Q: The target is a HAD hydrolase-like protein from Pleomorphochaeta sp.
Target sequence: MKNYKLIIFDFDGTLVNSSPGIYNTANWTVKQLGLDEVEDIEQLNKFIGPPLKDCFKLTYNLDESLLDKACDLYRGKYEKSGQYEVEIFDGVENVLKQLRDKGYILAIATMKYREIVFSMLEHLDLVKYFEYIDGTNIEGTKYKAQILNEIVEHFNIDKKDSILIGDTDHDKDAAVEAKIDFLAVNYGFGYNKKTIVSKDMIGIASTPKDILSYIL
Starting nanobody, numbered, like the target, sequentially along the chain: QVQLVESGGGLVQAGGSLRLSCAASGRTFSDYVMAWFRQAPGKEREFVAAVLPSGFTYYADSVKGRFTISRDNAKNTVFLQMNSLKPEDTAVYYCAAARPSAILVGARAYDYWGQGTQVTVSS

In silico complex, binder last:
Amino acid sequence: MKNYKLIIFDFDGTLVNSSPGIYNTANWTVKQLGLDEVEDIEQLNKFIGPPLKDCFKLTYNLDESLLDKACDLYRGKYEKSGQYEVEIFDGVENVLKQLRDKGYILAIATMKYREIVFSMLEHLDLVKYFEYIDGTNIEGTKYKAQILNEIVEHFNIDKKDSILIGDTDHDKDAAVEAKIDFLAVNYGFGYNKKTIVSKDMIGIASTPKDILSYIL
Amino acid sequence: QVQLVESGGGLVQAGGSLRLSCAASGRTFSDYVMAWFRQAPGKEREFVAAVLPSGFTYYADSVKGRFTISRDNAKNTVFLQMNSLKPEDTAVYYCAAARPSAILVGARAYDYWGQGTQVTVSS
């Protein structure tokens, strides 16, 4: 039986379905550049998770010369409207409430800008569940494994008592690098019902409620 | 030894204003997150406002638009301007500080604490 003390969540695809805001903002951005939108969901899904410049390359094959402008356009539109096109996954708030009521320390580690994540958490009335909220800086130079190490160090909690919950291989790889446990969820944007438990996972939660089965 | 010392509390009528100060000593906090928490009788200590080293500020919903946090790094001091005070704002107000890394909203995320200053808002 694991005895976790620190529960770290990814944001997009783990706590919230932010795909409407992300997809609409990305497509709006490329239209401003005179390029075609993408409608294929598999292609759009590549826009969730990686650093923003990489997302434009992956989803739109955007030319290097346009990346800085695309990122500036995207950030402005997302800040103004895209961030509000979001919903909490069903059951997530109940999970957060139960974990907090049991005394767990809850934190967020994301590649989204932390000020935007905070604004989105305020919009969704979720700030009250977390002790520590972090994401990348405006320069995009913080990596998820670095954030995970900083959270663990901040609370002075052993890595063996710490776990990341996330929906992508990017999350898994970050947890492996940080040497903390990883719980996959398959209801988000990365993993799906066909995903098989790997040695780097303690399991796969098929719904937010299933998270409690692995932590409690 | 590190100390955080709050001042500026007192009794004020509803609709009034107070300005709290928190003087830090024993360490420079210019690179730290500085925050205010409050605790009403019989309730848990709750987050009020914080300011990052970058100058970014964030607030609890209950005080947004009424309270303003600021810092003077040269004086190693953080302030809370409280306007349009309500009886519900009655509490002991605590200054807190933590290592600079993130948006910190839980009391357990803060390392240094003051002794508190009483604010009482009469009807």
Nothing here is measured: the structures and the binding outcomes alike are computational predictions. The first mutant carries leucine 52 to arginine and tyrosine 59 to aspartate in CDR2, and glycine 106 to tyrosine in CDR3. Should it be considered a gain-of-binding variant?

A: No, it is predicted to lose binding, by a large margin, so the starting design stays the current lead. In that lead, the backbones of Val105 and Gly106 both hydrogen-bond to the backbone of the target's Glu131. Both bonds vanish here, although Tyr106 reaches target residues Arg100, Lys128 and Phe130, and Arg52 forms a salt bridge with target Glu115. Losing that backbone pairing probably hurts, but three edits share the blame.

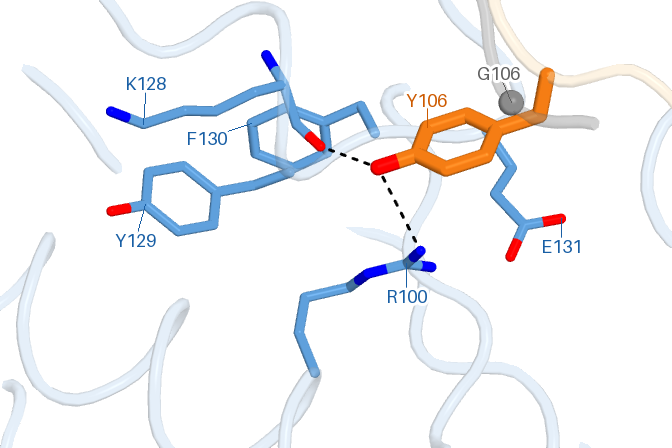
Close-up of glycine 106 to tyrosine, with the old side chain gray, the new one orange, and target residues including Arg100, Lys128 and Glu131 blue. Only one of the repeated predictions is pictured each time, with dashes for its possible hydrogen bonds; the text follows the consensus of the predictions, so the two can differ.

Q: The next mutant changes phenylalanine 56 to proline in CDR2 and leucine 104 to phenylalanine in CDR3. How does it bind compared with the current lead?

A: It is predicted to bind much more weakly, and the lead is unchanged. In the lead, Phe56 lies against target Glu115 and Leu104 against target Tyr132. The mutant's placement is too uncertain to show what replaces those contacts. Proline has lost the aromatic ring, a possible factor, but the two edits are not separated.

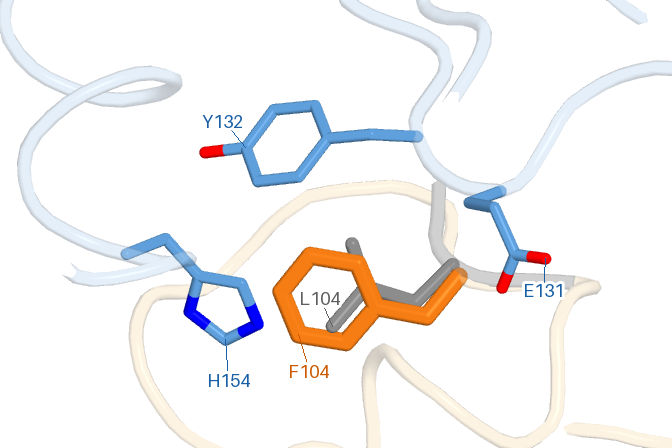
Close-up of leucine 104 to phenylalanine, with target residues Glu131, Tyr132 and His154.

Q: Now a single edit in CDR3, glycine 106 to alanine. Would you expect it to help the binder engage the target?

A: No, it is expected to hinder engagement, and the current lead stands. Ala106 touches target Glu131 with its small side chain, but the backbone bonds from residues 105 and 106 to that residue disappear. Arg108 also loses its side-chain hydrogen bond to the backbone of target Gly103. Even one added methyl group may disturb this closely fitted stretch.

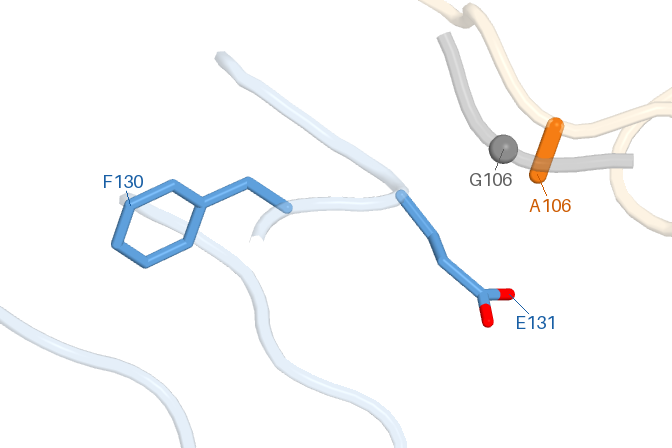
Close-up of glycine 106 to alanine, with target residues Phe130 and Glu131.

Q: The next mutant enlarges two CDR3 neighbors: alanine 102 to phenylalanine and leucine 104 to tryptophan. Is it a gain-of-binding variant?

A: No, a large loss of binding is predicted, and the lead is kept. Ala102 normally nestles against target Tyr132 and Asp134, while Leu104 covers Tyr132. The mutant has no reliably predicted arrangement, so its new contacts can't be read. Two bulky rings may be too much for this space, though neither edit can be blamed alone.

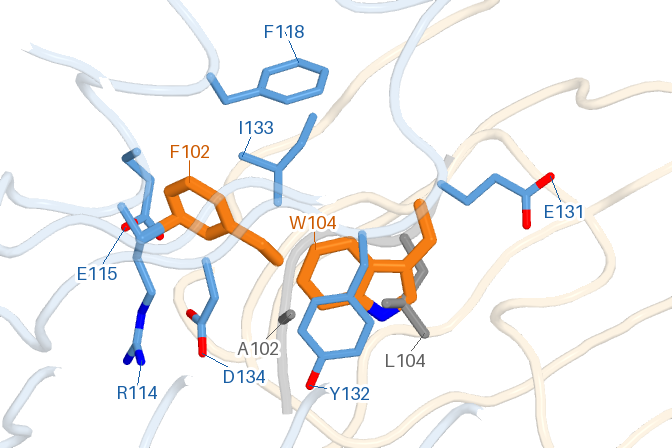
Close-up of alanine 102 to phenylalanine and leucine 104 to tryptophan, with target residues including Tyr132, Ile133 and Asp134.

Q: Alanine 98 to glutamine and isoleucine 103 to tyrosine, both in CDR3, come next. How does this mutant bind relative to the current lead?

A: Much more weakly, according to the predictions, so the lead remains. Ala98 makes only slight contact with target His154. Ile103 does far more: it sits among target residues Arg114, Phe118 and Ile133 and pairs backbone to backbone with Ile133. The mutant's pose is unclear. Tyrosine's extra size and polar hydroxyl may suit that site poorly, but the pair leaves this unproven.

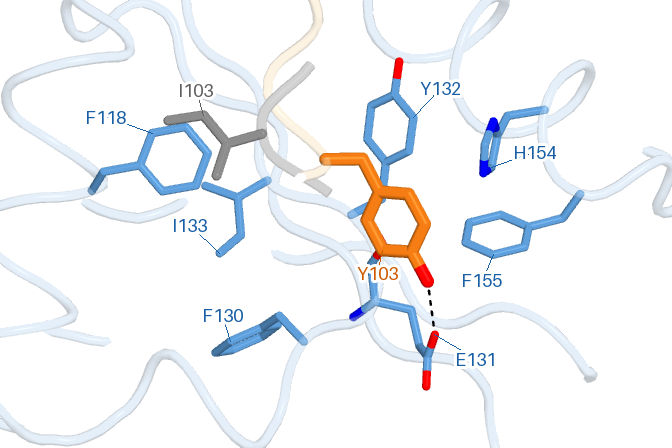
Close-up of isoleucine 103 to tyrosine, with target residues including Phe118, Tyr132 and Ile133.

Q: What about leucine 52 to aspartate in CDR2, together with isoleucine 103 to asparagine and leucine 104 to tyrosine in CDR3? Would you expect this mutant to help engagement?

A: No, it should hinder predicted engagement severely, and the lead does not change. Leu52 only grazes target Arg114, whereas Ile103 and Leu104 supply nonpolar contact with Phe118, Ile133 and Tyr132 of the target. No dependable pose shows what the new residues do. Replacing Ile103 with a polar side chain plausibly costs nonpolar contact, but three edits are mixed here.

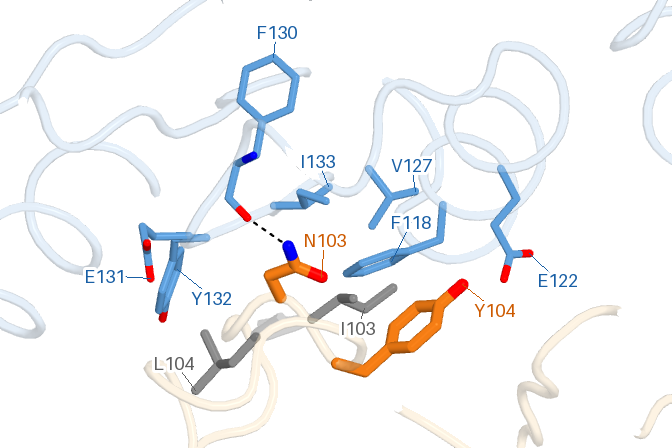
Close-up of isoleucine 103 to asparagine and leucine 104 to tyrosine, with target residues including Phe118, Tyr132 and Ile133.

Q: The next edit stands alone in CDR3: arginine 108 to aspartate. Should it be considered gain-of-binding?

A: No, it is predicted to lose binding, and the lead is retained. The side chain of Arg108 forms a salt bridge with target Glu131, hydrogen-bonds to the backbones of target Gly103 and Tyr104, and lies against target Ile105. Asp108 keeps only its backbone bond to Glu131 and puts a negative charge beside a negative residue. That lost attraction is the likely problem.

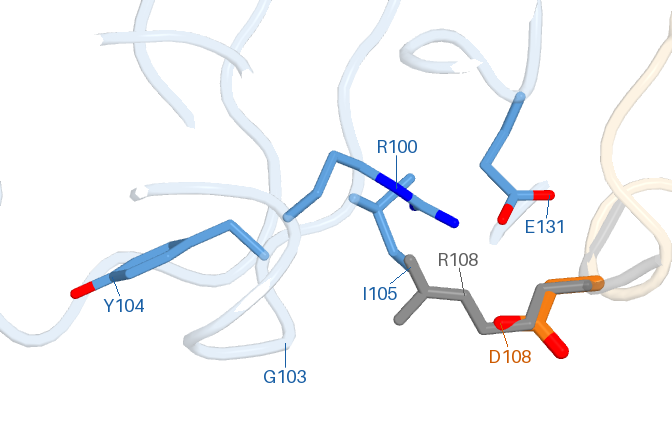
Close-up of arginine 108 to aspartate, with target residues including Gly103, Tyr104 and Glu131.

Q: Two CDR2 edits follow: serine 54 to aspartate and phenylalanine 56 to tyrosine. How does this mutant bind compared with the current lead?

A: It is predicted to bind more tightly, and it becomes the current lead. Ser54 has no steady contact with the target, while Asp54 forms a salt bridge with target Arg114. Tyr56 still rests on target Glu115, as Phe56 did. The new pairing of opposite charges probably contributes, though the edits arrive together.

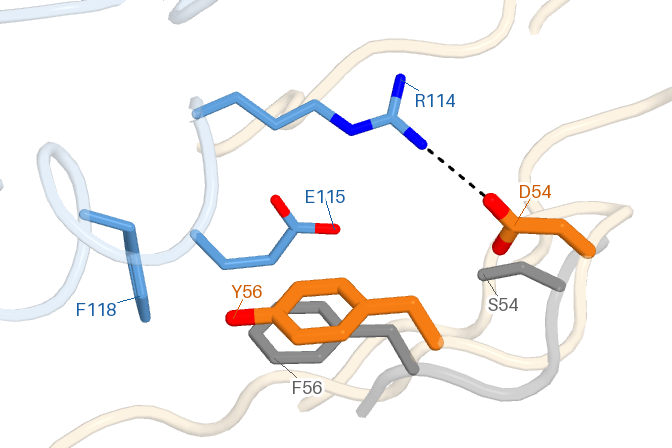
Close-up of serine 54 to aspartate and phenylalanine 56 to tyrosine, with target residues Arg114, Glu115 and Phe118.

Q: Onto that lead goes one CDR1 edit, threonine 28 to glycine. Would you expect it to help engagement?

A: Yes, it is predicted to help, and Gly28 is carried into the new current lead. Yet neither threonine nor glycine has a steady target contact here, and no other contact changes. The interface therefore doesn't explain the gain.

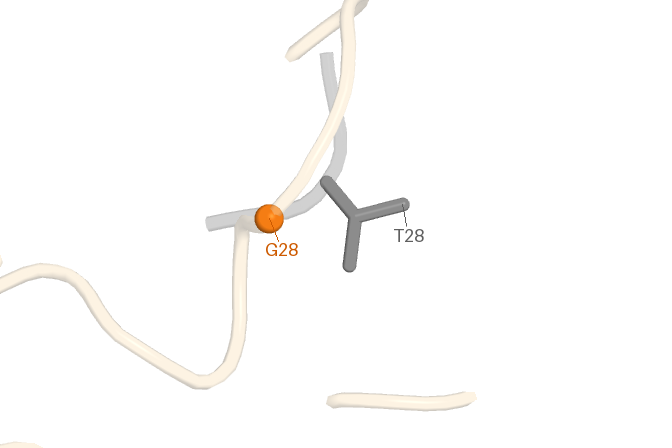
Close-up of threonine 28 to glycine, where no target residue is near enough to be drawn.

Q: The next mutant returns to CDR2, with aspartate 54 to asparagine, tyrosine 56 to tryptophan and tyrosine 59 to lysine. Is it a gain-of-binding variant?

A: No, predicted binding is neutral, and the current lead stays. Asn54 lacks the charge for the salt bridge with target Arg114. Trp56 keeps contact with target Glu115 and adds Phe118, while Lys59, like Tyr59, has only slight contact with target Phe118 and Glu122. The broader aromatic surface may offset the lost charge pairing, but the combination can't settle that.

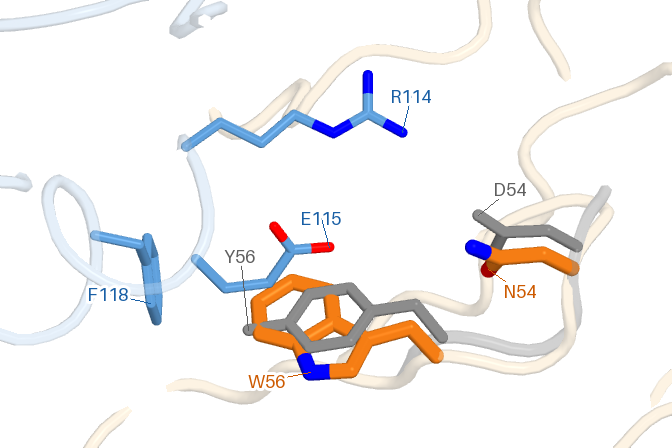
Close-up of aspartate 54 to asparagine and tyrosine 56 to tryptophan, with target residues Arg114, Glu115 and Phe118.

Q: Isoleucine 103 in CDR3 now changes by itself, to arginine. How does the mutant bind relative to the current lead?

A: It is predicted to bind far more weakly, so the lead holds. Arg103 gains a salt bridge with target Glu115 and keeps both its contact with Phe118 and its backbone pairing with Ile133. But its side chain gives up Arg114 and Ile133, and Asp54's salt bridge with Arg114 breaks. A charged side chain is probably a poor substitute for a nonpolar one here.

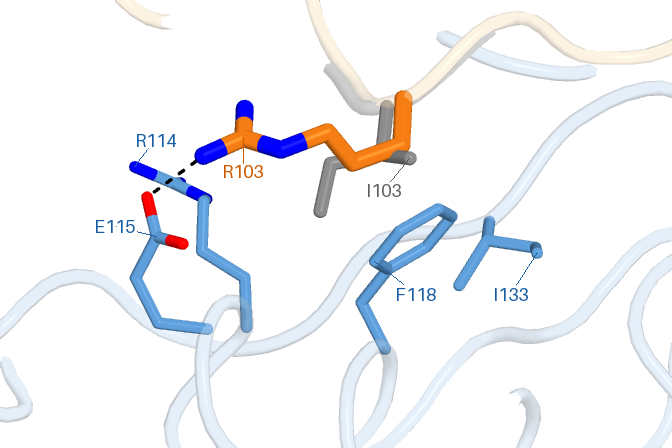
Close-up of isoleucine 103 to arginine, with target residues Arg114, Glu115, Phe118 and Ile133.

Q: Next come tyrosine 56 to phenylalanine in CDR2, and isoleucine 103 to phenylalanine with arginine 108 to tyrosine in CDR3. Would you expect this mutant to help?

A: No, it is expected to hinder binding strongly, and it is not adopted. Phe56 still meets target Glu115, and Phe103 keeps all of Ile103's contacts while adding Glu115. Tyr108, however, loses Arg108's salt bridge with target Glu131 and its side-chain bonds to the backbones of Gly103 and Tyr104. That loss is a likely contributor, though not an isolated one.

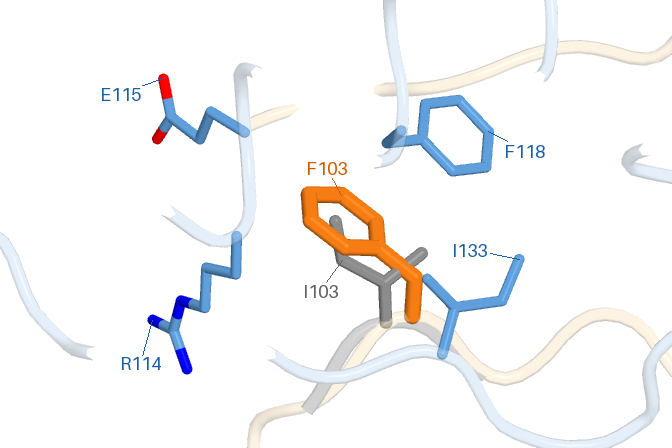
Close-up of isoleucine 103 to phenylalanine, with target residues Arg114, Glu115, Phe118 and Ile133.

Q: Arginine 108 is edited alone again, this time to glycine. Should this be considered gain-of-binding?

A: No, a large loss is predicted, and the lead is unchanged. Gly108 retains the backbone bond to target Glu131 but has no side chain to form the salt bridge, reach the backbones of Gly103 and Tyr104, or cover Ile105. The backbone bond evidently doesn't make up for those missing interactions in the prediction.

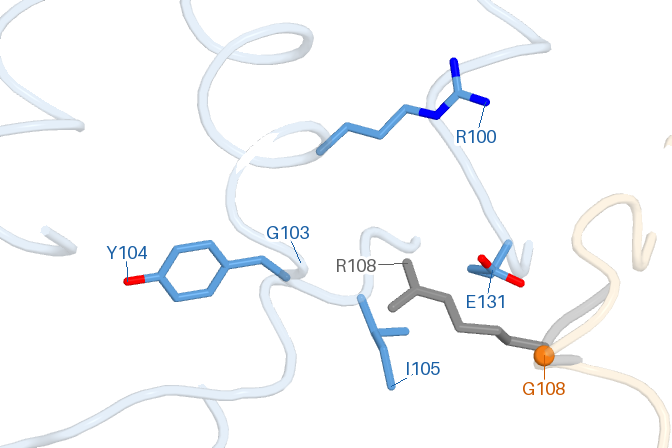
Close-up of arginine 108 to glycine, with target residues including Gly103, Tyr104, Ile105 and Glu131.

Q: The next mutant has glycine 28 to threonine in CDR1, tyrosine 56 to phenylalanine in CDR2 and alanine 98 to aspartate in CDR3. How does it bind compared with the current lead?

A: It is predicted to bind more weakly, and the lead stays. Thr28 has no steady target contact, and Phe56 still sits against target Glu115. Asp98 now lies against target His154, while Pro100 loses its contacts with Tyr132 and His154. Those losses may matter, but the three edits can't be told apart.

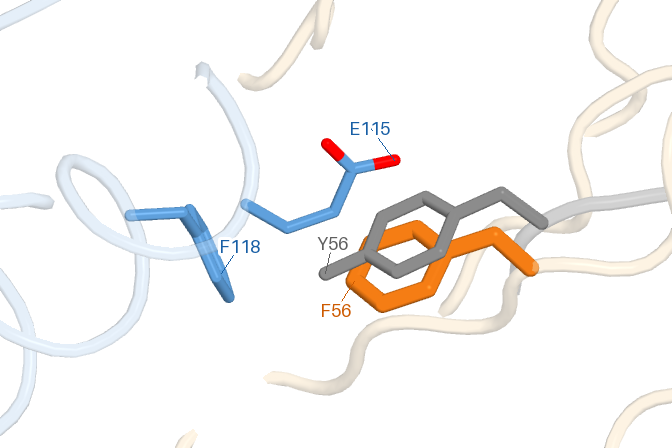
Close-up of tyrosine 56 to phenylalanine, with target residues Glu115 and Phe118.

Q: Tyrosine 56 to asparagine in CDR2 is now paired with leucine 104 to lysine in CDR3. Would you expect this mutant to help engagement?

A: No, it is predicted to hinder engagement, and the lead remains. Asn56 gains a hydrogen bond to target Glu115, and Lys104 touches both Tyr132 and His154. Even so, the polar replacements give up an aromatic ring and a compact nonpolar side chain, which may outweigh the new contacts. Which edit costs more is unknown.

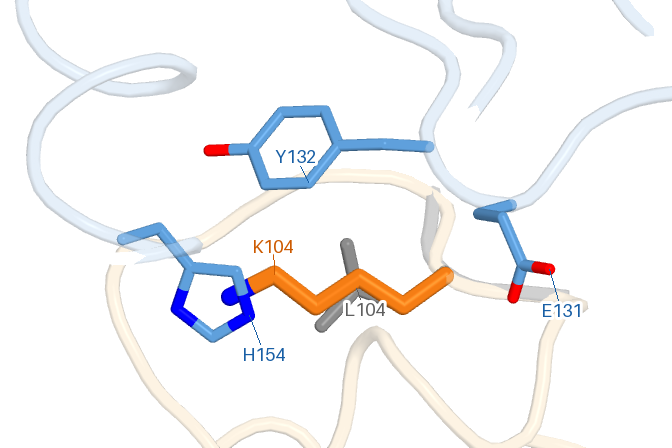
Close-up of leucine 104 to lysine, with target residues Glu131, Tyr132 and His154.

Q: Two CDR3 edits follow, alanine 102 to glutamate and arginine 108 to glycine. Is this a gain-of-binding variant?

A: No, it is predicted to lose binding by a large margin, so the lead is kept. The pose is unresolved. Ala102 normally fits against target Tyr132 and Asp134, and glutamate would bring bulk and negative charge near that aspartate. But arginine 108 to glycine is already predicted to be very harmful alone, so the glutamate's own effect stays hidden.

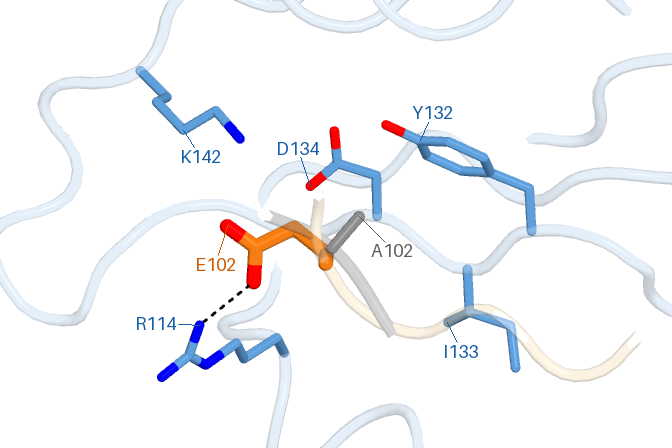
Close-up of alanine 102 to glutamate, with target residues including Tyr132, Asp134 and Lys142.

Q: Now three more CDR3 edits: arginine 99 to lysine, proline 100 to threonine and valine 105 to tryptophan. How does this mutant bind relative to the current lead?

A: It is predicted to bind more tightly, and it becomes the current lead. Lys99 only brushes target His154. Thr100 gains a hydrogen bond to target Tyr132 and still touches His154. Trp105 keeps Val127 and the backbone pairing with Glu131 while adding Phe118, though Gly106's own backbone bond is lost. Tryptophan's larger aromatic surface probably helps, but credit belongs to the set.

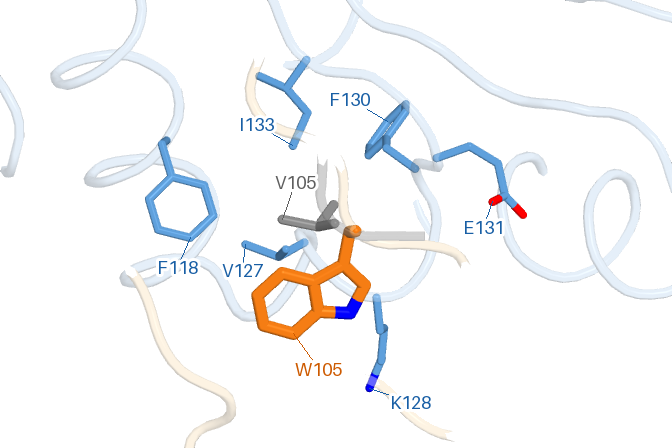
Close-up of valine 105 to tryptophan, with target residues including Phe118, Val127 and Glu131.

Q: On this lead, leucine 52 to serine in CDR2 joins leucine 104 to lysine in CDR3. Would you expect the mutant to help?

A: No, it is expected to hinder binding severely, and the lead survives. There, Leu52 rests on target Arg114 and Leu104 on target Tyr132. The mutant's pose can't be trusted to show new contacts. Replacing two nonpolar side chains with polar ones may weaken the interface, with the shares unknown.

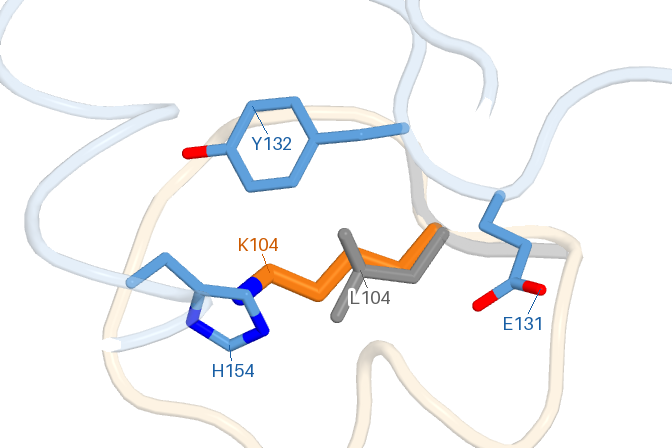
Close-up of leucine 104 to lysine, with target residues Glu131, Tyr132 and His154.

Q: Which design is the overall best?

A: It is the current lead, carrying serine 54 to aspartate, phenylalanine 56 to tyrosine, threonine 28 to glycine, arginine 99 to lysine, proline 100 to threonine and valine 105 to tryptophan. Its predicted binding is far better than the start's, and its interface is predicted with confidence.
Final sequence: QVQLVESGGGLVQAGGSLRLSCAASGRGFSDYVMAWFRQAPGKEREFVAAVLPDGYTYYADSVKGRFTISRDNAKNTVFLQMNSLKPEDTAVYYCAAAKTSAILWGARAYDYWGQGTQVTVSS

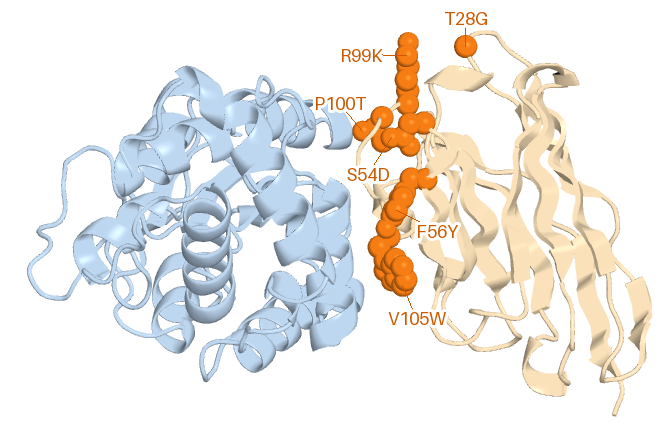
The whole final complex, with the target pale blue, the binder pale orange, and the side chains that differ from the start shown as orange spheres.

Q: What, then, does this target want from a binder?

A: The predictions favor a CDR3 that pairs with the target's strand and neighboring loop while filling the nonpolar spots between them. The clearest demand is arginine at 108, facing target Glu131: aspartate and glycine each lose alone, and tyrosine loses in combination. Position 103 favors isoleucine against Phe118 and Ile133. Arginine fails there alone, while tyrosine, asparagine and phenylalanine fail only alongside other edits. Glycine is favored at 106, since even alanine loses.

Other preferences are less certain. Small alanine at 102 and leucine at 104 look best, but their replacements are always tested in combinations. At 105, tryptophan appears in a winning set, reaching Phe118 and Val127, and threonine at 100 shares that credit.

In CDR2, aspartate at 54 can pair with target Arg114, and an aromatic side chain at 56 suits the surface by Glu115. Neither is isolated, and asparagine 54 with tryptophan 56 and lysine 59 comes out even. Tyr58 against Phe118 and Lys64 paired with Glu122 also belong to the interface, though neither is varied. Glycine at 28 helps alone, for no visible reason.

What the predictions advise against is removing Arg108's charge, placing a charge at 103, or adding even small bulk at 106. A new contact is not enough by itself: several losing mutants gain a salt bridge or hydrogen bond while giving up contacts that the lead relies on.